A glutamate in a loop of the target, a DUF6968 domain-containing protein from Corynebacterium, meets both chains of an antibody Fv. An aspartate follows it in the loop, and neighbouring strands offer arginines and phenylalanines.

Target: MDNTIQPLVSRTLHREDGSSVTVEIAAPVNRGEDFWETRWRITGLSDGDVEFASGGVDSMQSLLAALAMSGDRVAEDSSLSFLEGPGTGLLHSGKREDGFYTAVLRMPT

Starting Fv: VH: EVQLVESGGGLVQPGGSLRLSCAASGFTGDLYFMHWVRQAPGKGLEWVARILASYGKTNYADSVKGRFTISADTSKNTAYLQMNSLRAEDTAVYYCARQEFNSEAPGMEYWGQGTLVTVSS VL: DIQMTQSPSSLSASVGDRVTITCRASQDINDELAWYQQKPGKAPKLLIYSADDLQSGVPSRFSGSGSGTDFTLTISSLQPEDFATYYCQQHLKSPQTFGQGTKVEIK

All structures and effects on binding here are computed rather than measured, and may be mistaken. Numbering is sequential along each chain. Antibody residues are marked VH or VL, and all others belong to the target.

## VH E104D and VL D52F

VH E104, in CDR-H3, forms a salt bridge with R39, while VL D52 has no steady contact. The mutant ranks level with the starting design, which remains the running best. The shorter aspartate only grazes E37, R39 and A53, and VL F52 rests against M1. Either the bridge matters little or the new packing offsets its loss.

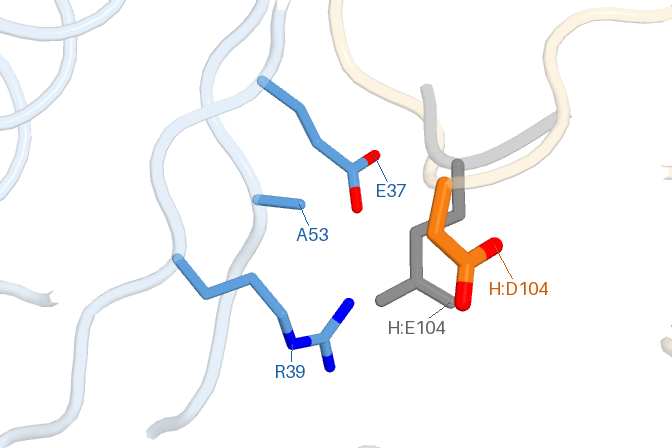
VH E104D near E37, R39 and A53, with the old side chain gray, the new one orange and target residues blue. The close-ups each come from a single predicted structure, whose polar contacts are dashed; the text counts only contacts that most of the models share.

## VL Q96L

VL Q96, in CDR-L3, hydrogen-bonds to E33, the loop glutamate. With leucine here, the design is less likely to bind, by the model, and no reliable pose emerges. Leucine cannot donate a side-chain hydrogen bond, so the carboxylate probably loses a needed partner.

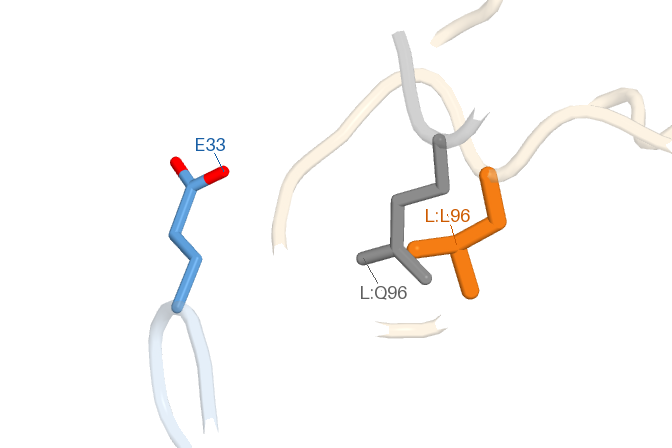
VL Q96L beside E33.

## VH K57H

VH K57, in CDR-H2, lies against D34 and forms a salt bridge with it. The histidine mutant ranks lower, and its placement is uncertain. Shorter and mostly uncharged, histidine is probably a poor partner for the aspartate.

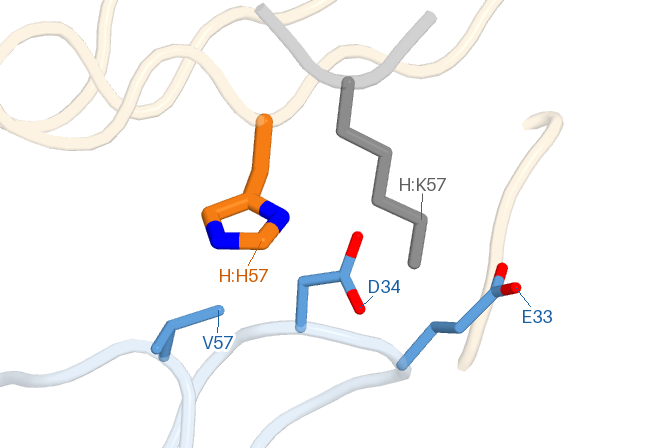
VH K57H with E33, D34 and V57.

## VH Y55R

VH Y55 packs against V57 and F100 and hydrogen-bonds to Q61. Arginine lowers the ranking and leaves the complex without a dependable model. It can donate hydrogen bonds, but a flexible, charged chain seems ill suited to this largely nonpolar patch.

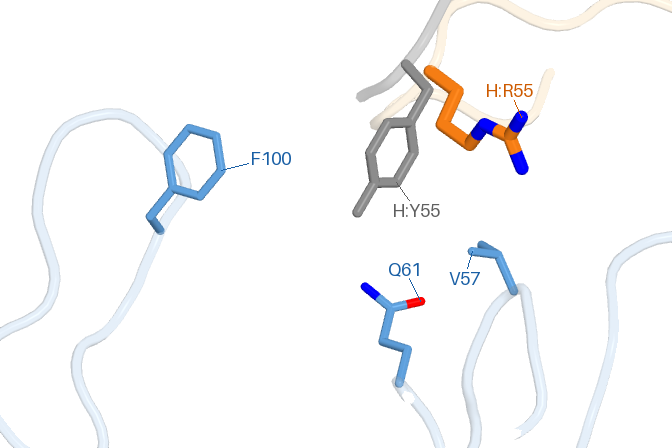
VH Y55R among V57, Q61 and F100.

## VH D30E and VH Y55L

VH D30 rests on G99, and VH Y55 spans V57, Q61 and F100. By the model, this double mutant is less likely to bind, and its pose is unresolved. Leucine, like arginine, lacks tyrosine's ring and hydroxyl, which may explain the drop, though VH D30E could contribute.

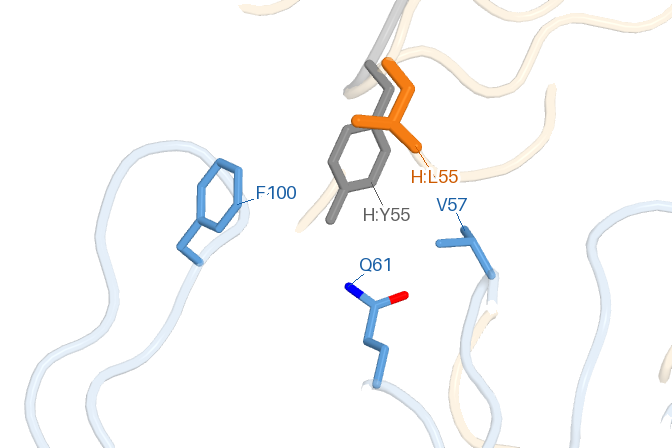
VH Y55L among V57, Q61 and F100.

## VH K57T

Threonine now replaces the lysine that pairs with D34. The mutant ranks below the running best, with no trustworthy pose. Threonine and histidine both lack lysine's reach and firm positive charge, suggesting that D34 favors a long cation here.

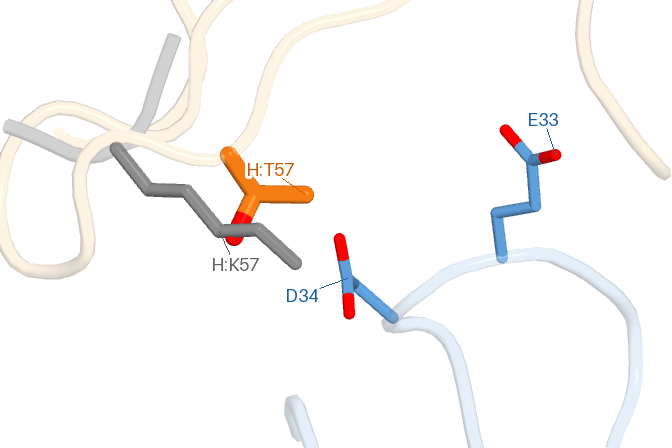
VH K57T near E33 and D34.

## VH L52W and VH E104Q

VH L52 packs against V57, and VH E104 pairs with R39. Together the mutations rank lower, and the model cannot place the Fv with confidence. Crowding by tryptophan is plausible, since the R39 bridge was lost earlier without a net penalty, but neither mutation is tested alone.

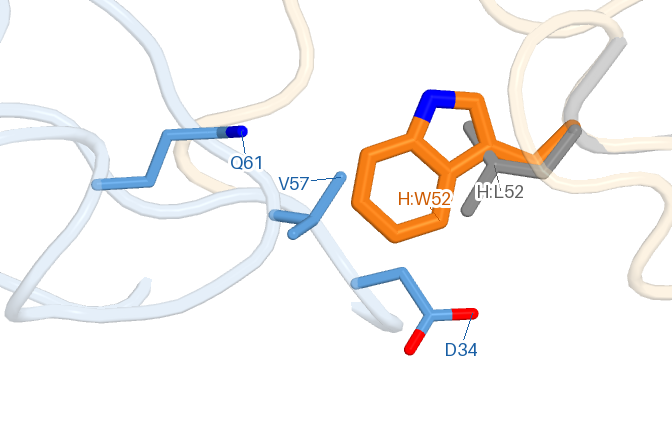
VH L52W, laid onto the earlier design's pose, with D34, V57 and Q61.

## VH S54N and VH E109S

VH S54 touches F100, whereas VH E109 has no lasting contact. This mutant ranks higher and becomes the running best, carrying both mutations forward. VH N54 still meets F100, and VH S109 stays clear of the target. Elsewhere, VH D30 gains a salt bridge with R96 and VH Y55 loses its packing on V57. The new bridge may help, but the credit cannot be assigned to either mutation.

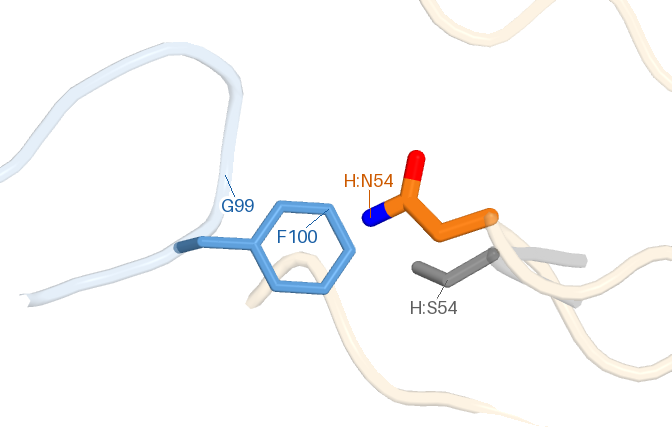
VH S54N beside G99 and F100.

## VL E32L

VL E32, in CDR-L1, packs against R31 and hydrogen-bonds to the backbone of G32. Leucine makes the design more likely to bind, by the model, and joins the running best. It keeps the packing without the hydrogen bond, while VL D31 replaces VL D53 in a salt bridge with R31. Leucine probably suits the hydrocarbon stem of the arginine, leaving its charged tip to nearby aspartates.

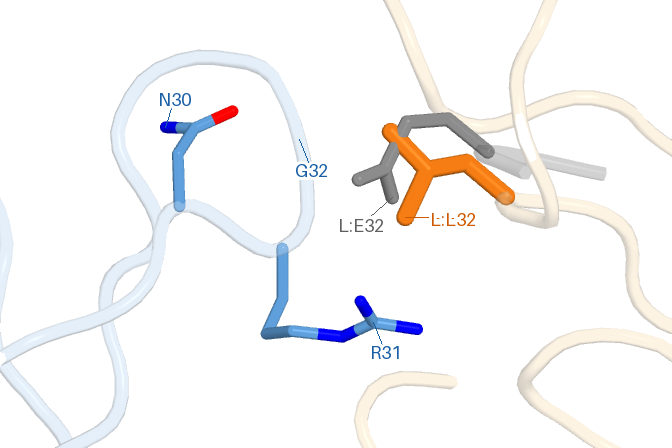
VL E32L with N30, R31 and G32.

## VH R50K

VH R50 forms salt bridges with E33 and D34, and also packs against E33 and hydrogen-bonds to its backbone. The ranking holds about steady with lysine, and the running best keeps arginine. VH K50 retains only the E33 bridge, and VH N102 loses its hydrogen bond to the G55 backbone. Positive charge may matter more here than arginine's extra contacts.

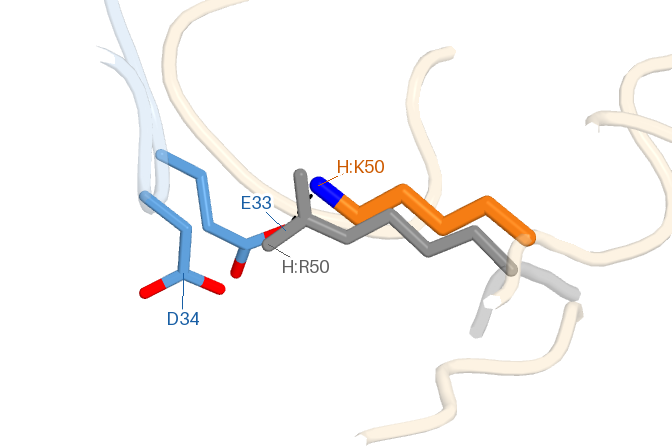
VH R50K facing E33 and D34.

## VH T28L and VL S50D

VH T28 has no steady contact, and VL S50 hydrogen-bonds to R31. The pair ranks about the same as the running best and is not kept. VH L28 stays off the target, while VL D50 forms a salt bridge with R31. VH E104 gains packing on F52, and the bond from VH N102 to G55 is lost. With acidic residues already nearby, R31 may gain little from another.

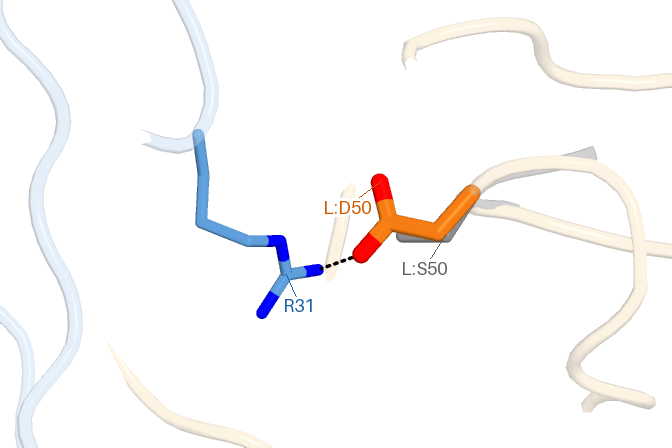
VL S50D beside R31.

## VH L31V

VH L31, in CDR-H1, only brushes G56 and Q61. Valine makes binding less likely, by the model, although it packs against F100. The contacts do not explain the decline.

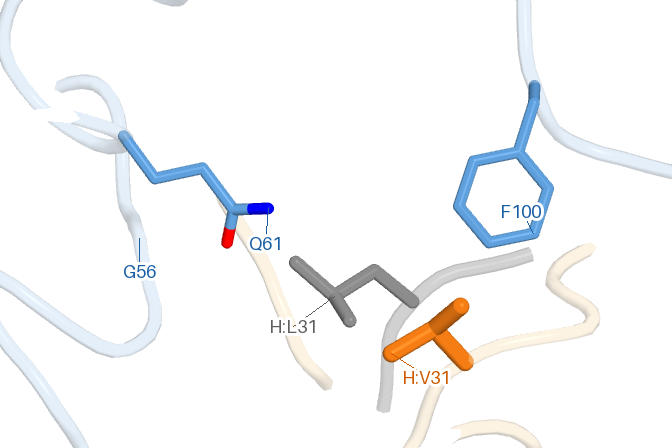
VH L31V with G56, Q61 and F100.

## VH N102T and VL S94T

VH N102 packs against F52 and hydrogen-bonds to the G55 backbone. VL S94 hydrogen-bonds to E33 through both backbone and side chain. The ranking barely moves, and neither mutation is carried forward.

VH T102 keeps the packing but loses the bond, while VL T94 keeps its bonds and adds packing on E33. VH E104 and VL Y49 gain packing on F52 and F35, respectively. However, VH R50 loses its bridge and packing with E33, and VL D31 its bridge with R31. Gains and losses may cancel.

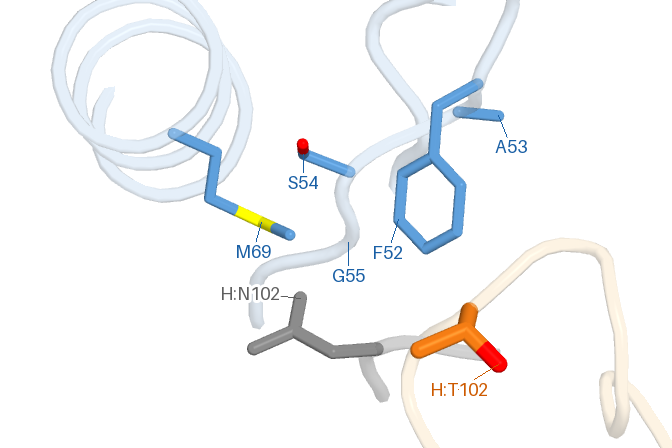
VH N102T with F52, A53, S54, G55 and M69.

## VH G29F

VH G29, in CDR-H1, makes no steady contact. The phenylalanine mutant ranks lower, its ring just skimming R96. The loop may rely on glycine's flexibility or small size.

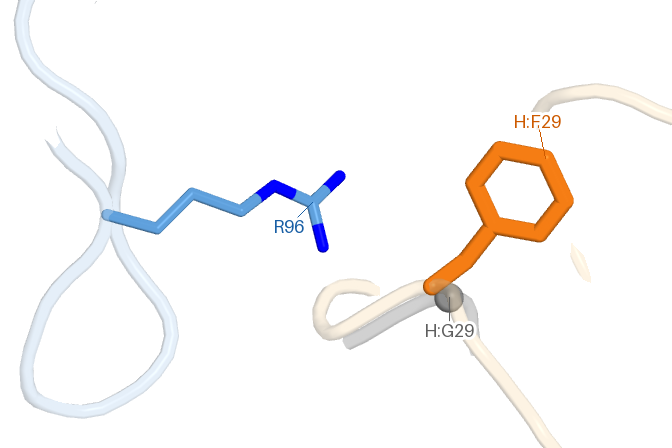
VH G29F near R96.

## VH A105G

VH A105, in CDR-H3, has no lasting contact with the target. With glycine the design ranks higher and becomes the running best. VH G105 only grazes F35 and E37, but neighbouring VH P106 gains packing on R31, while VL D31 loses its bridge to that arginine. Removing the methyl group may let the loop settle more closely.

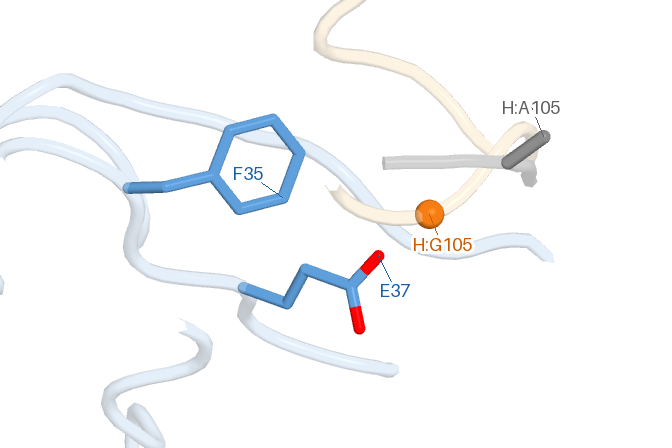
VH A105G near F35 and E37.

## VH N102T

This time the mutation comes alone, in the design carrying VH G105, where the asparagine still meets F52 and the G55 backbone. The mutant is less likely to bind, by the model, and is not kept. Threonine makes only glancing contact with F52 and A53. VH Q99 also loses its packing on F35, and VH S103 a hydrogen bond to the A53 backbone.

Both threonine mutants lack the G55 bond, suggesting that asparagine's amide helps hold CDR-H3 against this strand. Earlier, VL S94T or the different loop sequence may have masked the cost.

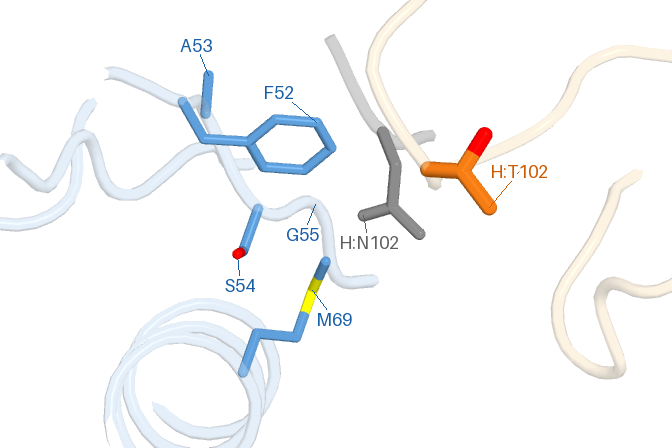
VH N102T with F52, A53, S54, G55 and M69.

## The overall best

The best design combines VH S54N, VH A105G, VH E109S and VL E32L. It ranks far higher than the start, although its predicted interface is only moderately confident.

Final Fv: VH: EVQLVESGGGLVQPGGSLRLSCAASGFTGDLYFMHWVRQAPGKGLEWVARILANYGKTNYADSVKGRFTISADTSKNTAYLQMNSLRAEDTAVYYCARQEFNSEGPGMSYWGQGTLVTVSS VL: DIQMTQSPSSLSASVGDRVTITCRASQDINDLLAWYQQKPGKAPKLLIYSADDLQSGVPSRFSGSGSGTDFTLTISSLQPEDFATYYCQQHLKSPQTFGQGTKVEIK

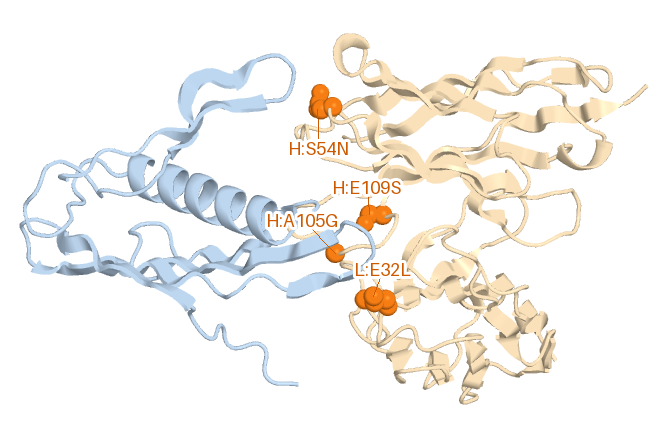
The whole final complex, with the target pale blue, the Fv pale orange and side chains that differ from the start as orange spheres.

## What the target wants

At the acidic loop, the predictions favor hydrogen-bond donors and long cations. E33 is held by VL Q96, a hydroxyl at VL 94 and the backbone of VL H91 and VL L92. VH R50 bridges E33 and D34, with lysine tolerated in its place, and VH K57 pairs with D34. At R31, leucine is favored at VL 32, with VL S50 and VL D53 supplying polar partners.

Along the strands, the modelled interface uses VH Y55 at F100 and Q61, VH L52 at V57, and VH F101 across F35 and G55 to V57. VH N102 and VH S103 bond to the target's backbone, and glycine is favored at VH 105. VH N54 and VH S109 are supported only as a pair.

The predictions argue against leucine at VL 96, short neutral residues at VH 57, arginine at VH 55, phenylalanine at VH 29, valine at VH 31 and, in the final loop, threonine at VH 102. Leucine at VH 55 and tryptophan at VH 52 are also suspect, though each is tested only alongside another mutation.